# Reading a Binder Against SixA, One Substitution at a Time

Two chains are in play: the target, a phosphatase, and a 79-residue minibinder.

Target, phosphohistidine phosphatase SixA from Oceanospirillaceae (possibly one domain of it): MKVYFMRHGEASWKALTDADRPLTDNGVVRLRATLLANAERMQDIDHILHSPYLRAVQTARLAADVLAVKSLSDDARWTPDCDPQQALETLESFSDKTILVVTHNPLVSQLVGGFCGTGVEPFDTGTLACVEADWPAMGLGTLRWKS

Starting binder: RERARRRYERVLEEGGDEDDVADELIRLLEAEGRMEEFRARQDAAGDLSFEENIDLAFDVLADVDLDAFFDRFRERYIR

Predicted structure:
């Protein structure tokens, strides 16, 4: 499988709940630039899996538009405080696919670090990483690039 | 407030990311039931910068143990 991991873009302080915080205008502009700069090496994505938090939904929809991906779903196991092992298990049904996962810190840093055996892997907002693996389990991933 | 600001600046010096601190402060505001107060003060103040939102969060959380907050932040994000 090939898995791209993306931390959502810059989010607003203006919401009544954390889950409902939208992307800022700057976050949208910077995400689009990052996605366009990497679009040619991110072809043939079968599915986008994302957190149900609004900022991840918005990031995933923008990525779907830029990368021409038609299949999206959400899963609550990709919210910020989820267990990296349980989140990684959601990828088992995609083991023969190319997917993009849109999620949050601290989860993405812990998960990618554990998946690739690199320790905690730093992600800023909008950071995008490519991991290849035969199976989505801790220590089996190879980090190919990070932008 | 001044102590919280020093703790914040210290975690940034140690390699912490300001967006991670913001995310965790907002989750703390929500957990403490302070989100409506935070929003109301934002609206009264007009457009606040990122740093002004940080300071406002510290004000709204003035009776919360922010030393414990930053200790947990360091454990989860800074190694």

SixA enzymes remove phosphate groups from phosphorylated histidines in signalling proteins.

## The site

Start with the target's surface. One loop supplies Trp13, Lys14, Ala15, Leu16 and Thr17, with Asp18 following in a helix. Trp13 is a broad aromatic surface, and Lys14 adds positive charge beside it. Elsewhere lie the basic residues Arg7, Arg21 and Arg55, the acidic residues Asp81 and Asp124, and a patch formed by Asn105 and Pro106.

The starting binder meets this surface mainly with helices 2, 3 and 4. On helix 2, binder Asp20 and Asp23 pair with target arginines, while Glu30 hydrogen-bonds to the backbone of target Asp18. Binder Phe38, Phe50, Asn53 and Ile54 gather around target Trp13. On helix 5, binder Arg76 pairs with target Asp81, and Tyr77 packs against target Pro106.

Everything here, structures and rankings alike, is computed; no laboratory binding measurement supports it. At each step, the changed binder is compared with the reference, meaning the best design so far.

## E30R, E36L and F50M

The first step combines E30R on helix 2, E36L on helix 3 and F50M on helix 4. The trio ranks worse than the starting design, which stays as the reference.

Before the change, binder Glu30 packs against target Thr17 and hydrogen-bonds to the backbone of target Asp18. Arg30 keeps the packing but loses the hydrogen bond. Leu36 remains at the margin near target Leu16, and Met50 still covers target Trp13, though without an aromatic ring. The lost hydrogen bond probably contributes, but the three substitutions are not separated.

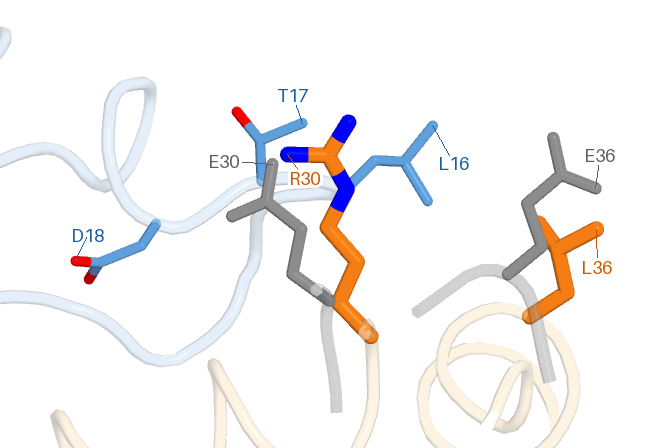
Close-up of E30R and E36L, with the old side chains in gray, the new ones in orange, and target residues Leu16, Thr17 and Asp18 in blue. Throughout, dashed lines are the polar contacts of just the one model drawn; the text goes by what most predictions agree on, which may be fewer bonds.

## N53F and Y77H

Next come N53F on helix 4 and Y77H on helix 5. Together they underperform the reference in silico, so neither is carried forward.

At position 53, a polar side chain becomes an aromatic one, and both pack against target Trp13. At position 77, Tyr touches target Pro106, while His reaches both Asn105 and Pro106. The edited positions therefore lose no listed contact. The losses are elsewhere: binder Asp19 no longer meets target Thr125, and binder Ile26 no longer packs against target Arg21. Those losses may matter, but the contacts do not say which substitution causes them.

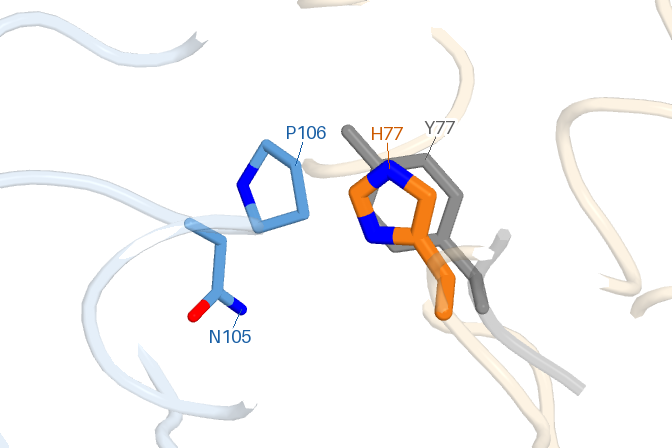
Close-up of Y77H beside target residues Asn105 and Pro106.

## D17R and R39Q

This step reverses a charge with D17R, in the loop before helix 2, and removes one with R39Q on helix 3. The pair ranks about the same as the reference, which does not change.

Binder Asp17 starts with a salt bridge to target Arg7 but sits near the like-charged Asp124. Arg17 does the opposite: it gives up Arg7 and pairs with Asp124. At position 39, Arg packs along target Lys14, Ala15 and Leu16; Gln touches less of that strip but hydrogen-bonds to the backbone of Ala15. A salt bridge between binder Asp47 and target Lys14 also disappears. An exchange of gains and losses is a reasonable reading of the near-tie.

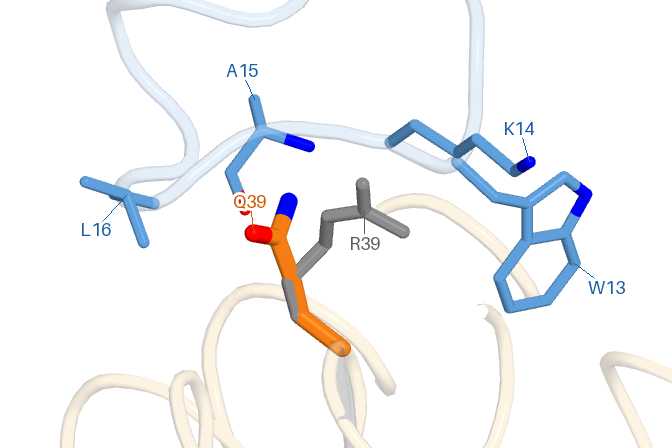
Close-up of R39Q beside target residues Trp13, Lys14, Ala15 and Leu16.

## D20N, N53S and R79M

Now D20N on helix 2 joins N53S on helix 4 and R79M at the binder's last residue. The combination is predicted to destabilize the complex relative to the reference, and the starting design remains in place.

Binder Asp20 forms a salt bridge with target Arg7 and a hydrogen bond with target Asn105. Asn20 can hydrogen-bond to both, but it is neutral, so the salt bridge is gone. Ser53 still packs against target Trp13, while Met79 loses Arg79's contact with target Val120. Losing the charge at position 20 is a plausible contributor, not an isolated cause.

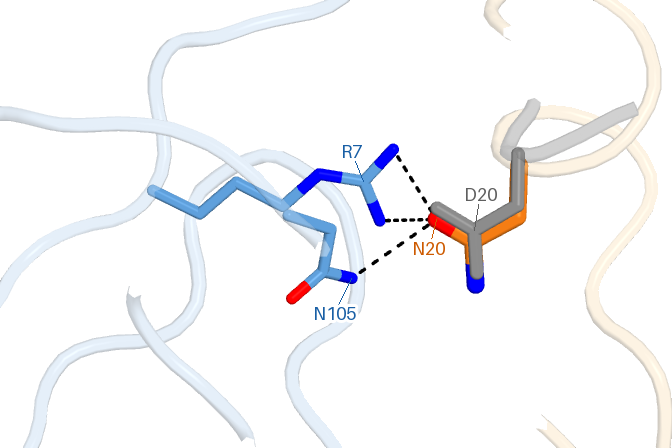
Close-up of D20N beside target residues Arg7 and Asn105.

## R39Q, Q42M and N53F

Two substitutions seen earlier, R39Q and N53F, return here with Q42M, a neighbor on helix 3. This trio outperforms the reference in silico and becomes the new reference.

Gln39 gives up the packing against target Leu16 but hydrogen-bonds to the backbone of target Trp13 and Ala15. Met42 packs on Trp13 and Lys14, where Gln42 made only marginal contact. Phe53 keeps the contact with Trp13 using an aromatic ring. There are costs: binder Ala22 and Phe38 lose their packing on Trp13, and Asp47 loses its salt bridge with Lys14. The likely benefit is better use of the Trp13 loop, by polar and greasy side chains together. No single substitution earns the credit.

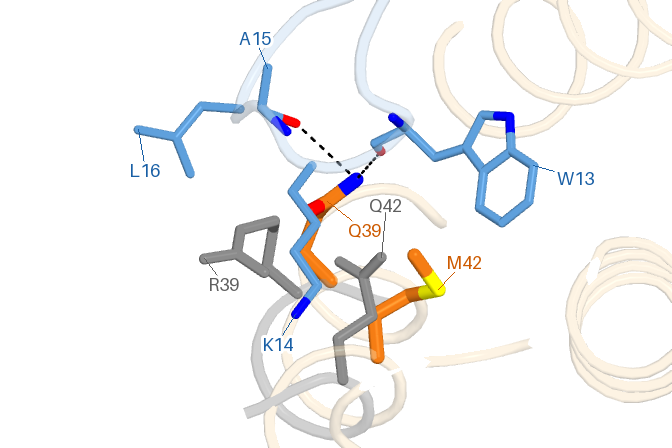
Close-up of R39Q and Q42M beside target residues Trp13, Lys14, Ala15 and Leu16.

## R27M and D43I

From the new reference, this step makes R27M on helix 2 and D43I on helix 3. It ranks far worse, and the reference holds.

Binder Arg27 forms a salt bridge with target Asp18 and packs against Asp18 and Pro80, despite lying near the like-charged Arg55. Met27 keeps only the Pro80 packing. Position 43 moves from slight contact with target Lys14 to none. Binder Asp19 also loses its contacts with target Thr125. An uncharged Met cannot replace Arg's salt bridge, which may account for part of the large drop.

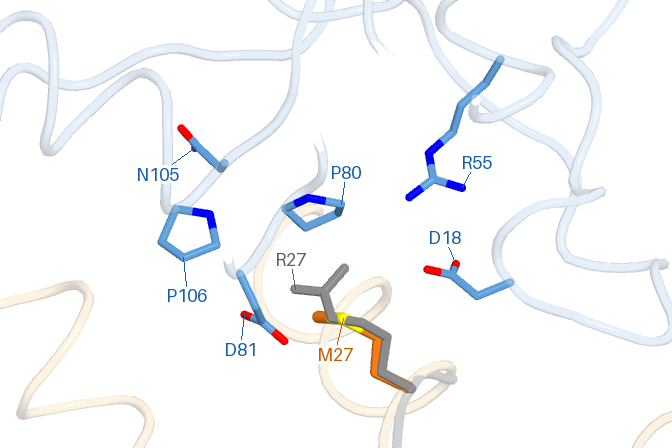
Close-up of R27M beside target residues Asp18, Arg55, Pro80, Asp81, Asn105 and Pro106.

## Q39R and M42V

Here Q39R restores the starting residue at position 39, while M42V shortens the neighboring side chain. The pair is predicted to destabilize the complex strongly, so Gln39 and Met42 stay.

Arg39 packs on target Ala15 and Leu16 but loses Gln39's hydrogen bonds to the backbone of Trp13 and Ala15. Val42 still touches target Lys14 but no longer reaches Trp13. Away from the edits, binder Asp19 loses its hydrogen bond to Thr125, and Glu30 now lies near the like charge of target Asp18. Val's smaller size fits the lost Trp13 contact, though the two substitutions cannot be judged separately.

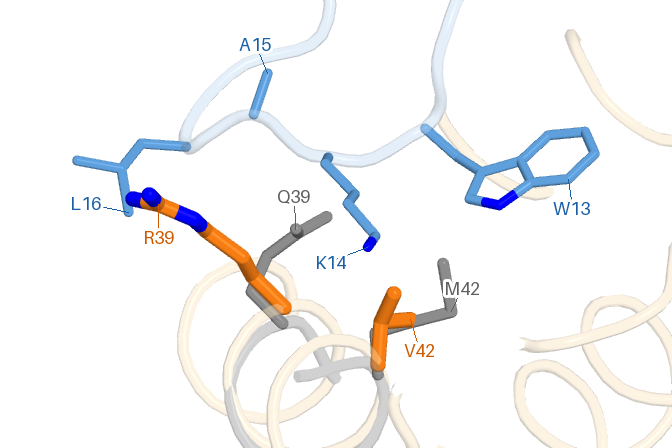
Close-up of Q39R and M42V beside target residues Trp13, Lys14, Ala15 and Leu16.

## A22I and E24T

Both substitutions now fall on helix 2: A22I enlarges a small side chain, and E24T removes a negative charge. The result ranks worse than the reference, which is kept.

On local contacts alone, this looks attractive. Ile22 packs on target Trp13, where Ala22 hardly touched it, and Thr24 removes a like charge near target Asp81. Yet binder Arg27 loses its salt bridge with target Asp18. That loss may outweigh the local gains, but the contacts do not show which substitution brings it about.

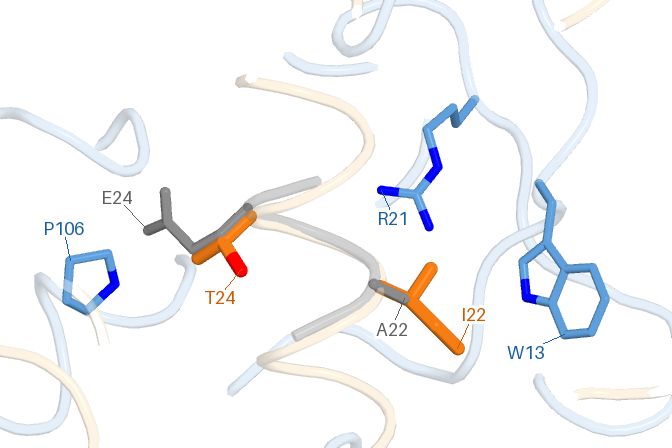
Close-up of A22I and E24T beside target residues Trp13, Arg21 and Pro106.

## D20A and E30Q

This step neutralizes two helix 2 acids, through D20A and E30Q. It underperforms the reference in silico by a large margin, and both acids remain.

In the reference, Asp20 pairs with target Arg7 and hydrogen-bonds to Asn105; Glu30 packs on Thr17 and hydrogen-bonds to the backbone of Asp18. For the variant, the model gives no placement reliable enough to read replacement contacts. Ala20 certainly lacks the charge needed for the Arg7 salt bridge, a likely part of the problem. The role of Gln30 remains unresolved.

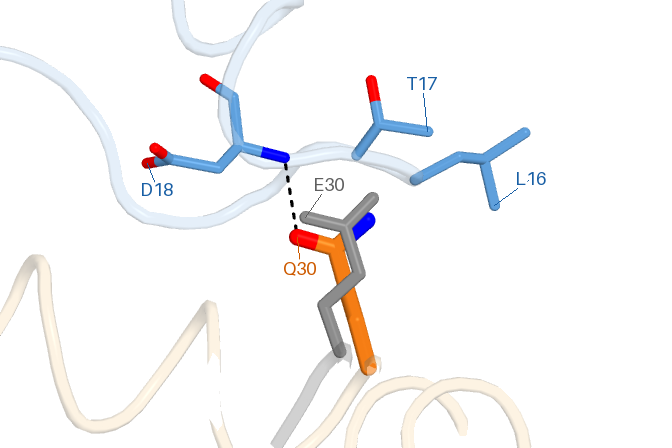
Close-up of E30Q beside target residues Leu16, Thr17 and Asp18.

## E30I, F50H and F53A

Position 30 changes again with E30I, alongside F50H and F53A on helix 4. The trio ranks far worse, leaving the reference untouched.

Ile30 packs against target Thr17 and Asp18 but cannot supply Glu30's side-chain hydrogen bond. His50 gains a hydrogen bond to target Trp13, and the much smaller Ala53 still touches it. Binder Ala22, Leu25 and Phe38 also gain contact with Trp13, while Met35, Gln39 and Met42 each lose a contact in the target loop. More packing around Trp13 does not rescue the design; the missing polar contact at position 30 may be one reason.

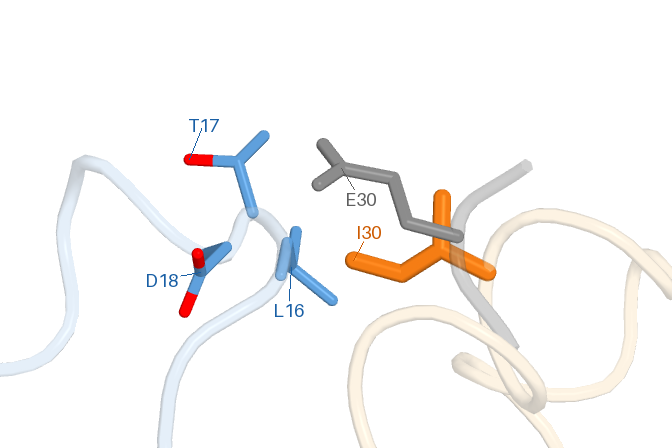
Close-up of E30I beside target residues Leu16, Thr17 and Asp18.

## D20T and E30A

The same two helix 2 positions change once more, now as D20T and E30A. Again the prediction is a much less stable complex, and the reference stands.

The starting contacts are those already described: Asp20 with Arg7 and Asn105, Glu30 with Thr17 and Asp18. The variant's modelled placement is too uncertain to assign new ones. Thr20 is polar but uncharged, and Ala30 is small and nonpolar, so neither can reproduce the acid it replaces. That loss of acidic chemistry is the simplest inference.

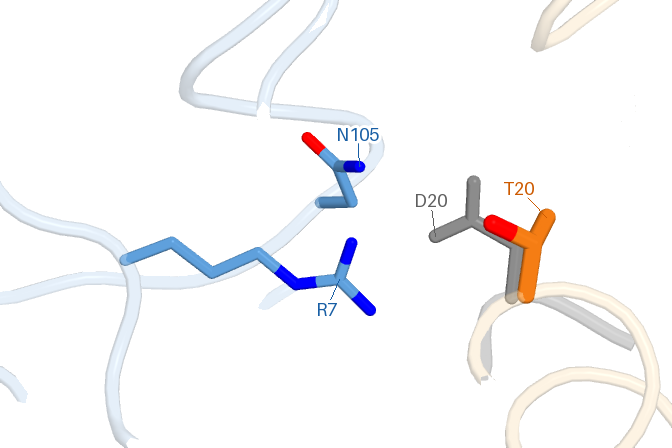
Close-up of D20T, laid onto the earlier design's pose, beside target residues Arg7 and Asn105.

## D20Y, F53Y and Y77N

This step spreads across three helices: D20Y on helix 2, F53Y on helix 4 and Y77N on helix 5. The combination ranks far worse than the reference and is set aside.

Asp20 pairs with target Arg7, Phe53 packs on Trp13, and Tyr77 packs on Asn105 and Pro106. No dependable arrangement emerges for their replacements. Tyr20 is bulky and lacks Asp's negative charge, which may be harmful beside Arg7, but the separate effects of Tyr53 and Asn77 cannot be read.

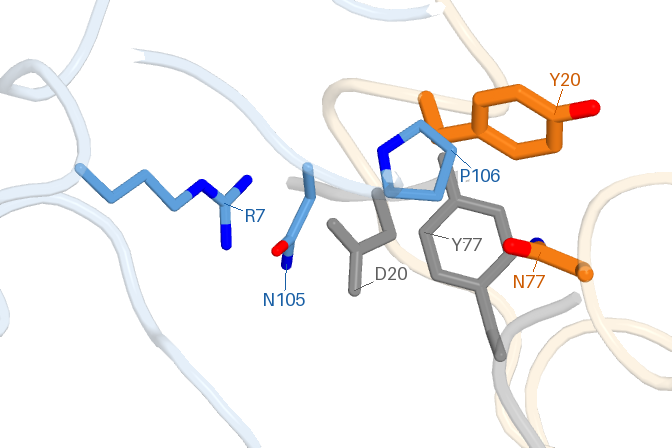
Close-up of D20Y and Y77N beside target residues Arg7, Asn105 and Pro106.

## D20K and R27G

Two charged helix 2 residues change together: D20K reverses a charge, and R27G removes a side chain. In silico, the pair underperforms the reference by a wide margin, so Asp20 and Arg27 are retained.

Asp20 contributes the Arg7 salt bridge; Arg27 contributes the one with target Asp18. The model finds no trustworthy pose for the variant. Lys20 would bring positive charge toward Arg7, and Gly27 has no side chain with which to pair with Asp18. Either loss could contribute to the result.

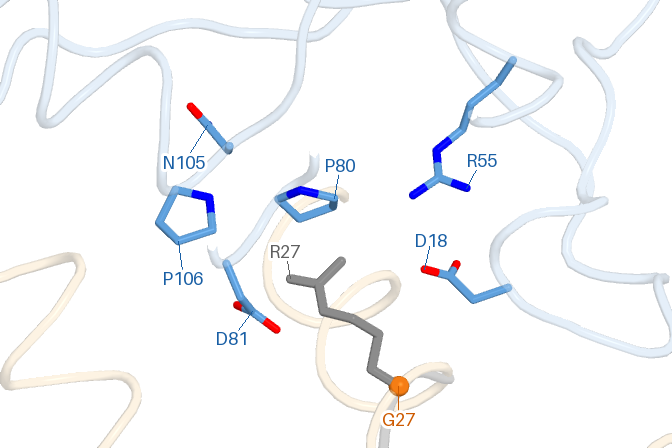
Close-up of R27G, laid onto the earlier design's pose, beside target residues Asp18, Arg55, Pro80, Asp81, Asn105 and Pro106.

## E24D, Q39R and G46A

Now E24D shortens an acid on helix 2, Q39R returns on helix 3, and G46A alters a loop. The trio ranks far worse; the reference does not move.

Asp24 no longer sits near target Asp81, so a like-charge contact disappears. Arg39 packs only on Lys14, without Gln39's hydrogen bonds to the target backbone. Ala46 loses a slight contact with Lys14. Elsewhere, binder Ile26 leaves Trp13, and Arg27 loses its salt bridge with Asp18. Placing positive Arg39 against positive Lys14 is a plausible weakness, though not an isolated one.

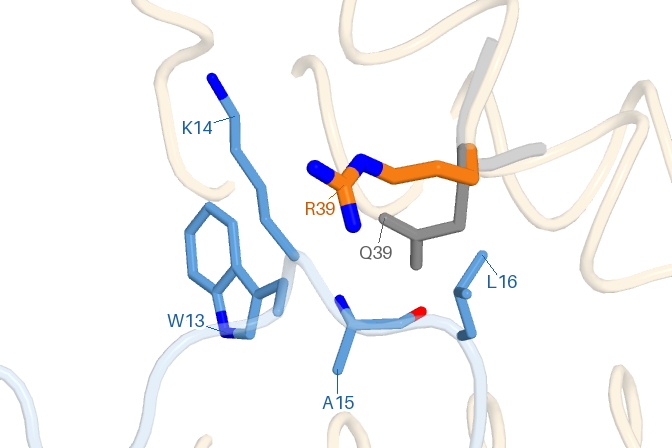
Close-up of Q39R beside target residues Trp13, Lys14, Ala15 and Leu16.

## D19R and R79Q

This step replaces an acid with a base through D19R, at helix 2, and makes the last residue neutral through R79Q. The pair ranks better and becomes the reference.

Asp19 had packed on and hydrogen-bonded to target Thr125; Arg19 gives that up for slight contact with Trp13. Gln79 lies only at the edge of Val120, where Arg79 had no lasting contact in the preceding reference. Binder Ala22 and Asp23 gain packing on Trp13, while Asp17 loses its salt bridge with Arg7, Ile26 its contact with Arg21, and Met42 its contact with Trp13. This mixed balance does not clearly explain the improvement.

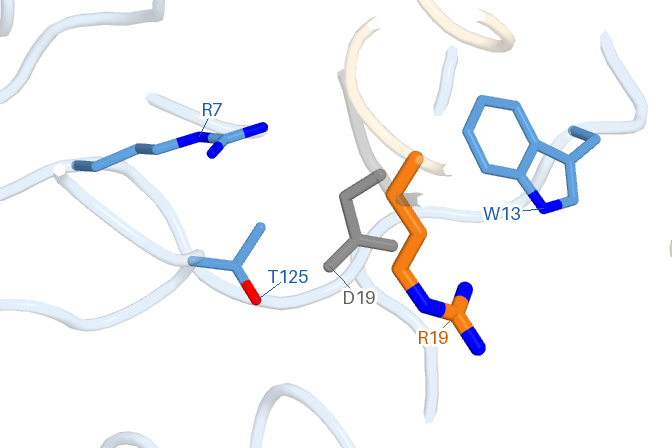
Close-up of D19R beside target residues Arg7, Trp13 and Thr125.

## S49T, F50V and I54F

The substitutions here are S49T, just before helix 4, with F50V and I54F on that helix. Together they are predicted to destabilize the complex, so the D19R and R79Q design remains the reference.

Thr49 makes slight contact with target Trp13, Val50 stays as peripheral as Phe50, and position 54 has no lasting target contact before or after. Binder Met42 regains Trp13, but Ala22 and Asp23 lose it. That shift may contribute; the edited positions themselves offer little explanation.

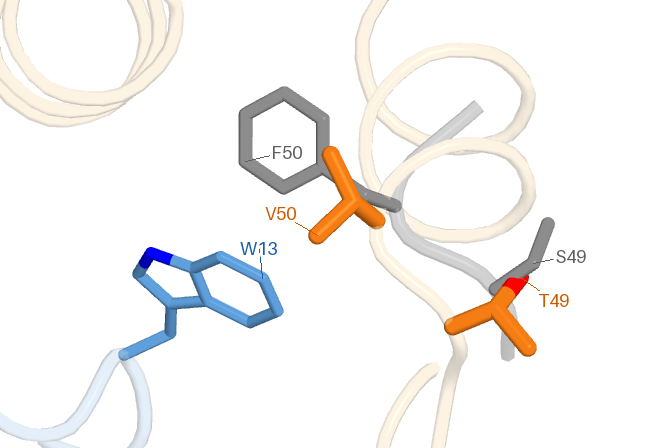
Close-up of S49T and F50V beside target residue Trp13.

## The best design

The best design carries R39Q, Q42M, N53F, D19R and R79Q, and it ranks far better than the starting binder.

Final binder: RERARRRYERVLEEGGDERDVADELIRLLEAEGRMEEFQARMDAAGDLSFEEFIDLAFDVLADVDLDAFFDRFRERYIQ

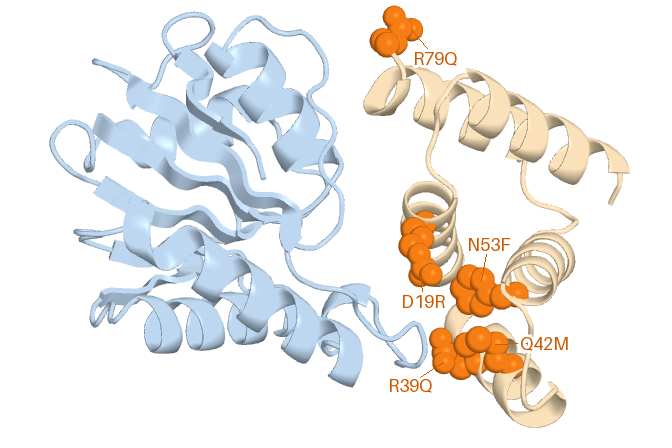
The whole final complex, with the target in pale blue, the binder in pale orange, and side chains that differ from the start shown as orange spheres.

## What this target wants from a binder

The predictions favor acids at binder positions 20 and 30. Asp20 answers target Arg7 and Asn105; every replacement tried, whether neutral, bulky or basic, belongs to a losing combination. Glu30 touches Thr17 and hydrogen-bonds to the backbone of Asp18; Arg, Gln, Ile and Ala all appear in losing sets. Arg27 looks similarly useful opposite Asp18, since both Met and Gly accompany large drops. All these changes had partners, so the lessons are strong suggestions, not proofs.

Around the Trp13 loop, the favored pattern is mixed. Gln39 offers hydrogen bonds to the target backbone, Met42 supplies flexible greasy contact, and Phe53 gives an aromatic surface. Gln39 was neutral in one pairing and Phe53 lost in another, so their value may depend on company. Keep Phe50 and Tyr77 as cautious defaults: their replacements always sit in losing combinations, even when local contacts survive.

Charge needs judgment at the edges. D17R roughly breaks even within its pair, while D19R belongs to a winning one despite losing Thr125. Removing Glu24's like charge near Asp81 does not rescue either combination that tries it. Asp23 and Arg76 make salt bridges in the final model, but neither was varied, so their importance remains untested.

What to avoid, then, is giving up the acids facing Arg7 and the Asp18 backbone, dropping the base facing Asp18, or trusting extra Trp13 packing alone. The predictions favor a balanced interface over the gain of any one contact.